Target, a DUF1841 family protein from Nitrospinota: MDFDKESQQRILRVAADKNEGRPTEELDERIARVLELHPEFDSIWEEGDMASIPREINGMIVNPFVHTVLHVIIDRQLQVGDPDYIAAAHTRLTEQGMDSHEALHAIIAIYANLHFAGTRKSTQFDSLDYETQVNSLAYKTE

Starting design, a 64-residue minibinder: MSSLSREEREREKEEIKEELKEEFREGFKKAKELKEKGEDSEEIEKLIEKHKKQWENIFYEFFQ

The target site has two sides. One runs from E47 to H67, mixing hydrophobic M50, I53, P54 and I61 with polar groups. The other is a helical face carrying H105, A109, N113, F116 and R120. The starting binder has no reliably predicted placement on the target. All structures and outcomes here are computed predictions, untested by experiment.

## Candidate 1

K21Y/A31M/E45Y/N57Q is predicted to be tolerated, with no clear gain. On the binder's first helix, Y21 rests against target I61 and M31 against target I53, while Y45 and Q57 on the second helix find no lasting partner. The starting design stays.

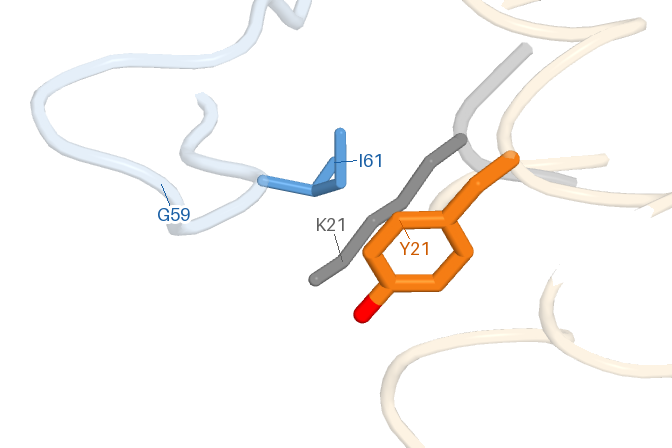
K21Y beside target G59 and I61, with the old side chain gray, the new one orange and target residues blue. These views use one predicted model apiece and draw its polar contacts as dashes; the text counts only contacts that most of the models share.

## Candidate 2

F28Y/F59D is a better predicted binder and becomes the best design so far. Y28, on the first helix, lies against target M50, I53 and R55 and hydrogen-bonds to target E47. D59, in the binder's C-terminal loop, grazes target N113. The added hydroxyl plausibly helps fix the helix in place, though neither mutation is tested alone.

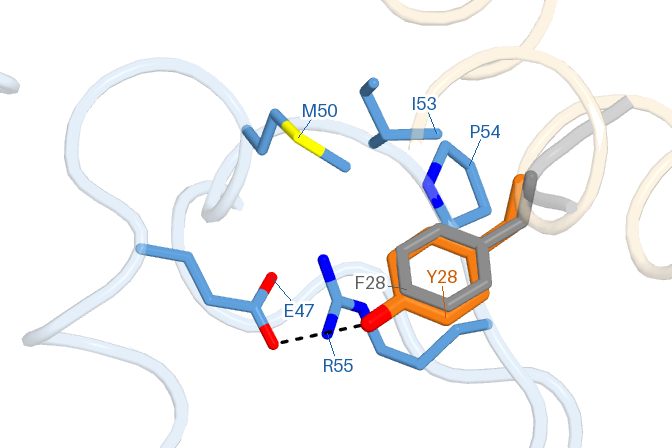
F28Y among target E47, M50, I53 and R55.

## Candidate 3

F24Y/E61M is inferior by the score and is dropped. First-helix Y24 meets target P54 and I61 as phenylalanine did, with no apparent partner for its hydroxyl. Loop residue 61 gives up a faint contact with target N113. Elsewhere, binder W55 loses target V62, binder Q64 loses its hydrogen bond to target H67, and binder E45 nears the like-charged target D49.

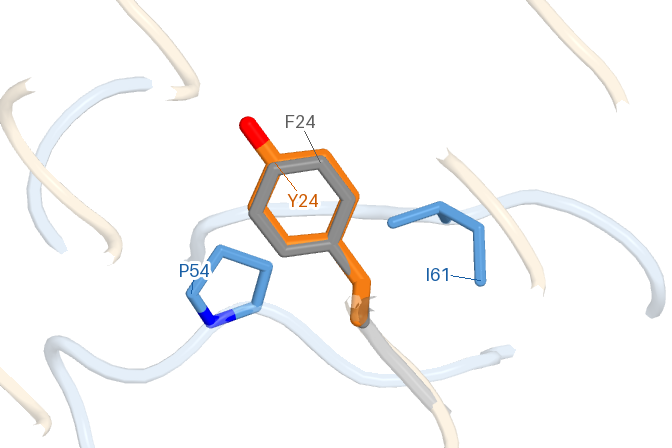
F24Y beside target P54 and I61.

## Candidate 4

A31V/I48P/E61V/Q64S is predicted to be severely damaging, leaving no dependable binding mode. Binder I48 had rested on target I53, and binder Q64 had hydrogen-bonded to target I61 and H67. Proline may disrupt the second helix, but its effect cannot be separated from the others.

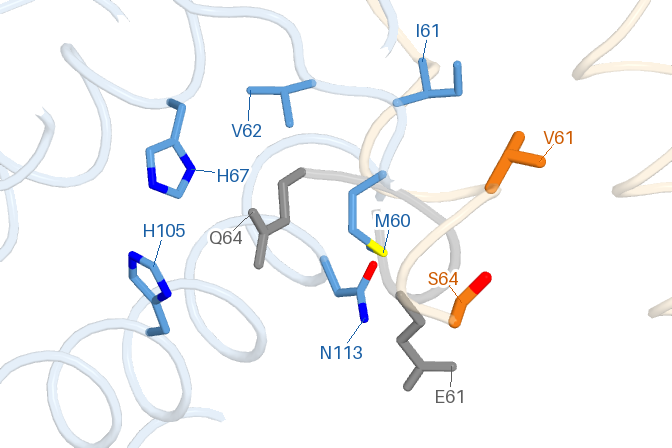
Q64S and E61V overlaid on the earlier design's pose, near target M60, I61, H67 and N113.

## Candidate 5

K21M/E56F/Y60H/E61Y is a far poorer predicted binder, and its placement is uncertain. It alters the binder's contacts on both sides of the site: K21 with target I61, E56 with target F116, and Y60 with target H67 and the helical face. No single mutation can be blamed.

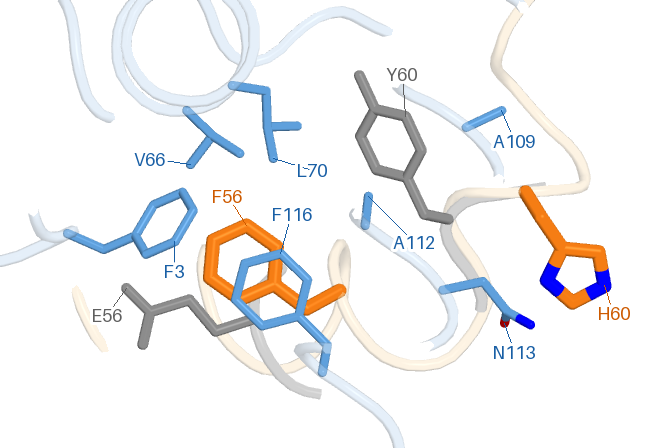
Y60H and E56F near target A109, N113 and F116.

## Candidate 6

By the score, F24W/Y60W is inferior. Binder W24 retains target P54 and I61. In the loop, W60 reaches target V66 and F116 but lacks tyrosine's hydrogen bonds to target H67 and N113, and binder Q64 loses its hold on target M60, I61 and H67. The bulkier rings may displace the loop, outweighing new packing on target M50 and I53.

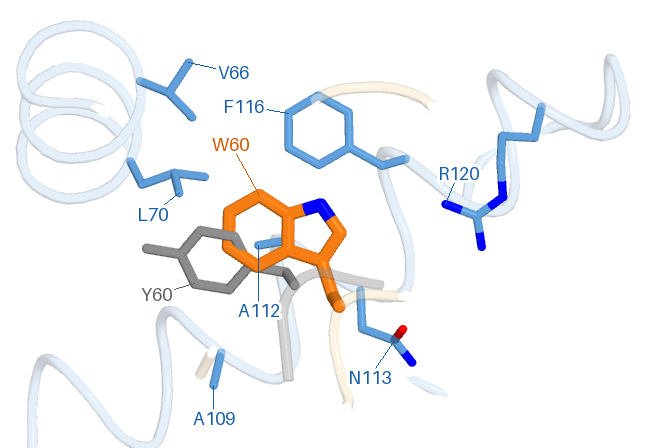
Y60W among target V66, L70, N113 and F116.

## Candidate 7

K35G/K52H/D59E/E61L is predicted to be highly damaging, and no clear docking position remains. Binder K35 had leaned on target M50 and hydrogen-bonded to the target's E47 backbone, whereas the other three made only glancing contacts. Glycine removes that side chain and may also loosen the first helix.

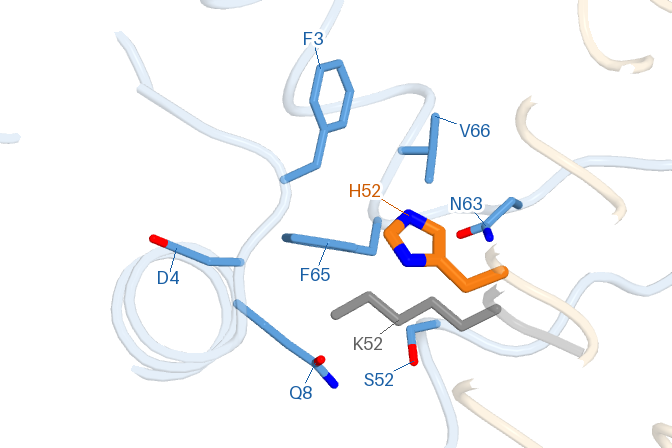
K52H near target F3, S52 and N63.

## Candidate 8

R25P/A31P is far inferior by the score, with no reliable placement. Binder R25 had formed a salt bridge with target E56, and A31 had brushed target M50 and I53. Proline lacks the backbone NH that a helix needs, so the pair probably distorts the first helix too.

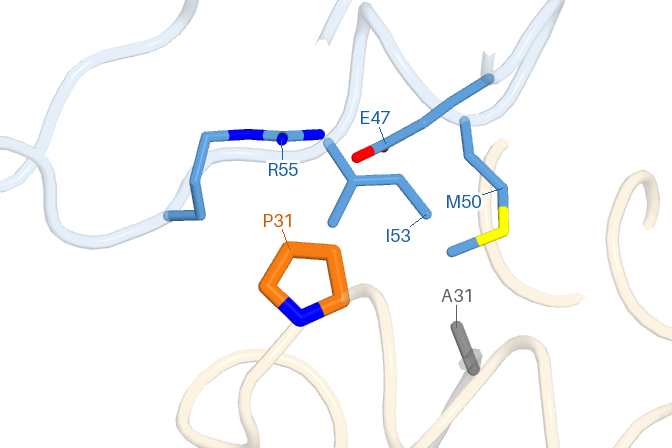
A31P overlaid on the earlier design's pose, near target M50 and I53.

## Candidate 9

K21R/F24Q/E56Y/D59L gives a much poorer predicted binder whose position is unresolved. Polar glutamine replaces the binder ring that covered target P54 and I61, a plausible cost. The other mutations change the partners of target I61, F116 and N113 and may contribute.

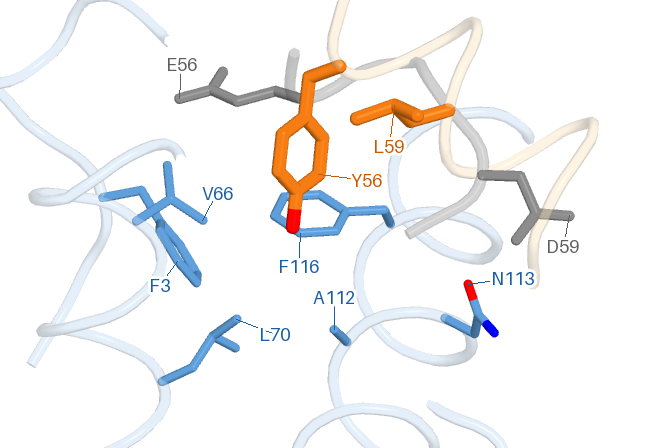
E56Y and D59L overlaid on the earlier design's pose, near target N113 and F116.

## Candidate 10

K32F/E56D is predicted to be damaging, and the binding mode becomes uncertain. Binder K32 had lain against target M50, and binder E56 against target F116. Long charged side chains can pack through their methylene groups, which a rigid ring or a shorter aspartate may not reproduce.

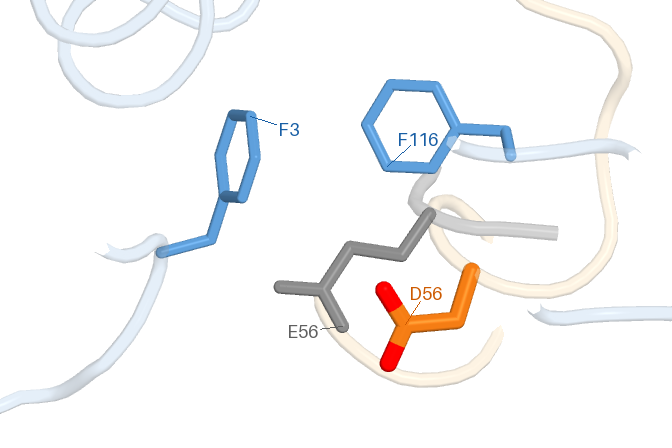
E56D beside target F3 and F116.

## Candidate 11

With F24L/E56R, the design is greatly inferior by the score and cannot be placed reliably. Leucine offers target P54 and I61 no aromatic face, while arginine reverses the charge beside target F116. Either could be responsible. Candidate 2 remains the best design so far.

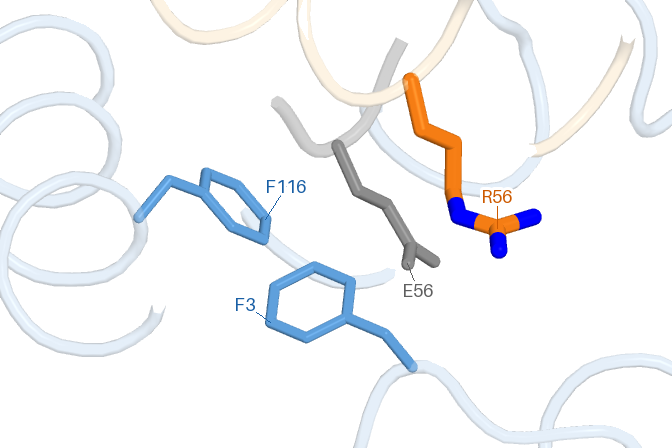
E56R beside target F3 and F116.

## Candidate 12

K35Y/Y60H is predicted to be advantageous, and both mutations are kept. Binder Y35 still covers target M50, without lysine's hydrogen bond to target E47. Binder H60 keeps the backbone hydrogen bond to target N113 and trades tyrosine's other contacts for target F116. Ring packing may suit both spots, but the contacts do not clearly explain the gain. Y60H also appeared in candidate 5, so a losing combination can contain an acceptable mutation.

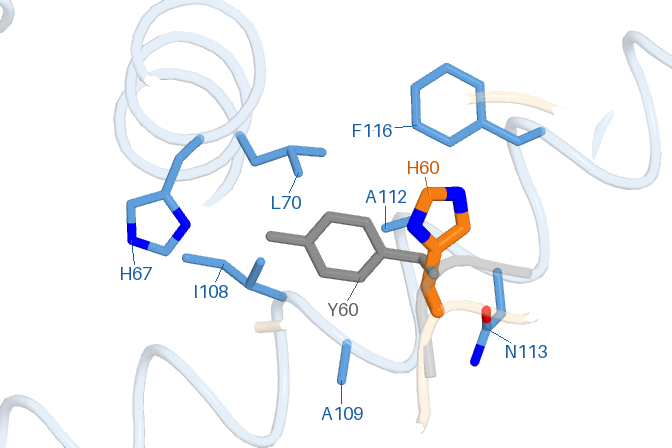
Y60H among target H67, A109, N113 and F116.

## Candidate 13

E56D/N57D/F63L/Q64E is a far poorer predicted binder than candidate 12. Binder D56 and L63 keep their partners, but D57 holds target R120 more loosely, E64 drifts from target I61, and W55 loses target V66. These small shifts hardly explain so large a drop; extra negative charge facing an acidic target may contribute.

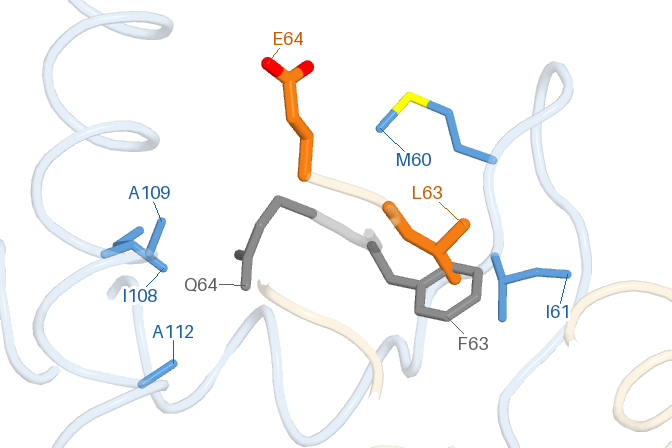
Q64E and F63L near target M60, I61 and A109.

## Candidate 14

F24A/N57S is predicted to be very damaging, with no trustworthy docking. Alanine removes the binder's ring from target P54 and I61, and serine shortens the residue that met target R120. Lost hydrophobic cover is a likely cause, though it is not isolated.

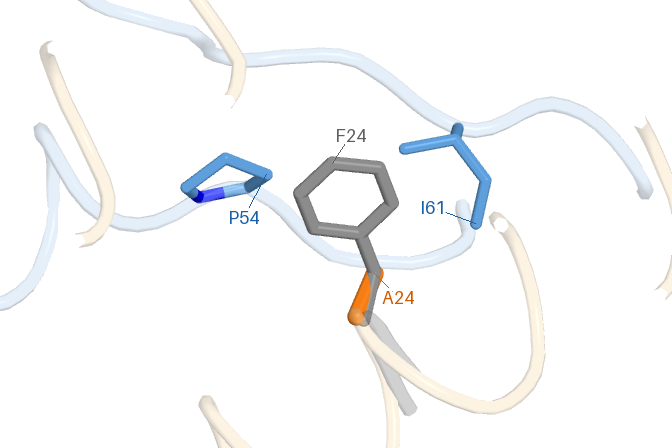
F24A beside target P54 and I61.

## Candidate 15

Q54M/W55F/E61S/Q64F is superior by the score and is carried forward. Where binder Q64 only skimmed the surface, F64 nestles against target M60, H67, H105 and A109. On the second helix, F55 keeps tryptophan's partners and adds target I61 and V62. Binder M54 has no stable contact and S61 only faint ones, so the two phenylalanines seem the likeliest contributors, each bridging the two sides of the site.

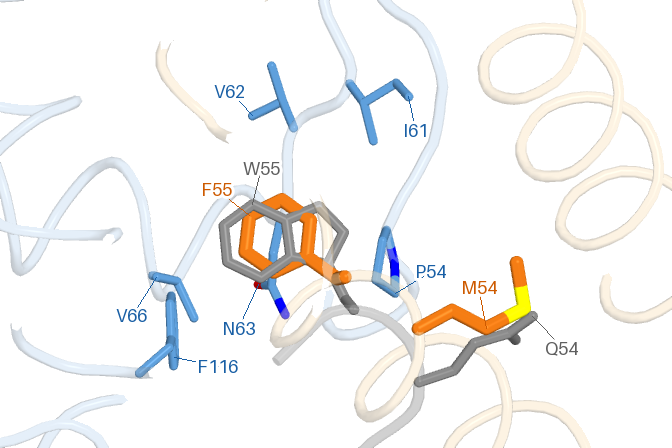
W55F and Q54M near target P54, I61, V62, V66 and F116.

## Candidate 16

K21N/K52N is a better predicted binder and becomes the best design so far. Binder N21 stays against target E56 and G59 and adds a hydrogen bond to the G59 backbone. Binder N52 retains target P54 and hydrogen-bonds to target N63 and the S52 backbone. Short amides appear to match these polar groups better than flexible lysines.

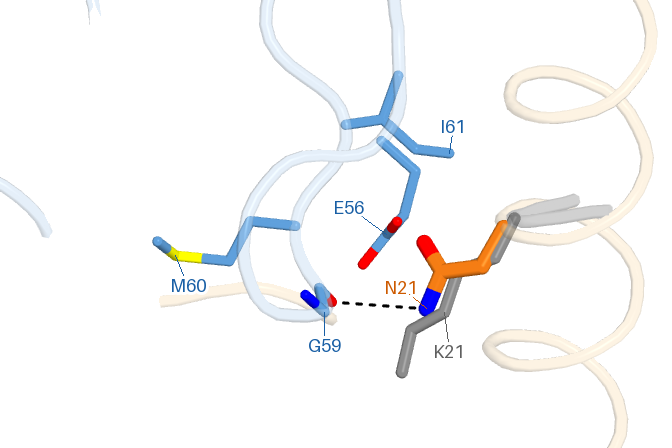
K21N beside target E56 and G59.

## Candidate 17

R25N/N52W/F55Y/F63K is predicted to be strongly damaging. Binder N25 reduces the salt bridge with target E56 to a hydrogen bond, and W52 exchanges hydrogen bonds for packing on target F3, F65 and V66. Binder Y55 bonds to the target's N63 backbone but leaves F116, while K63 loses target I61 and scarcely reaches M60. Binder N21 also loses its contacts, suggesting a widely disturbed interface.

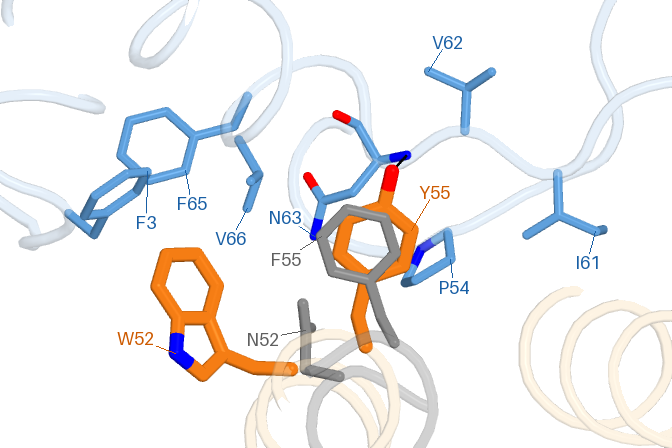
F55Y and N52W near target F3, P54, N63, F65 and V66.

## The resulting design

Candidate 16 is the best overall, a far better predicted binder than the start, with a confidently modelled interface. It carries K21N/F28Y/K35Y/K52N/Q54M/W55F/F59D/Y60H/E61S/Q64F.

Final sequence: MSSLSREEREREKEEIKEELNEEFREGYKKAKELYEKGEDSEEIEKLIEKHNKMFENIDHSFFF

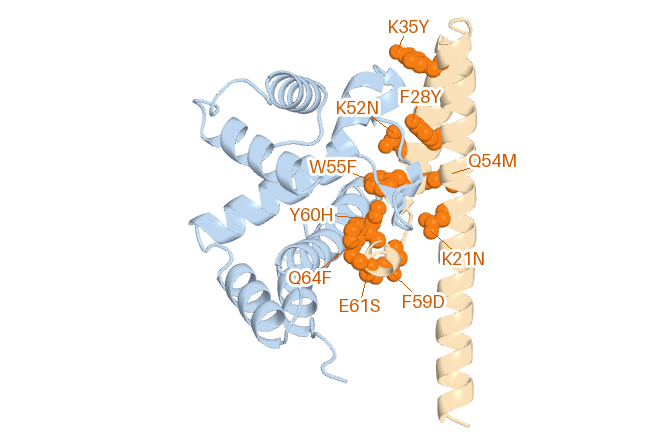
The final complex, with the target pale blue, the binder pale orange and side chains that differ from the start as orange spheres.

The predictions favor an aromatic core edged with hydrogen bonds, although every mutation was judged in combination. On the binder's first helix, that means F24 over target P54 and I61, Y28 bonding to target E47, and K32 and Y35 covering target M50. From the second helix and loop, F55 and F64 span the site, F63 covers target M60 and I61, and H60 meets target N113 and F116.

At the edges, they favor asparagines at binder positions 21 and 52 for the target's backbone, R25 for target E56, D59 for target N113, and a glutamate at binder position 56 beside target F116. They disfavor combinations that put proline or glycine in the helices, replace binder F24, R25, E56 or F63, or add several acidic residues near the C-terminus.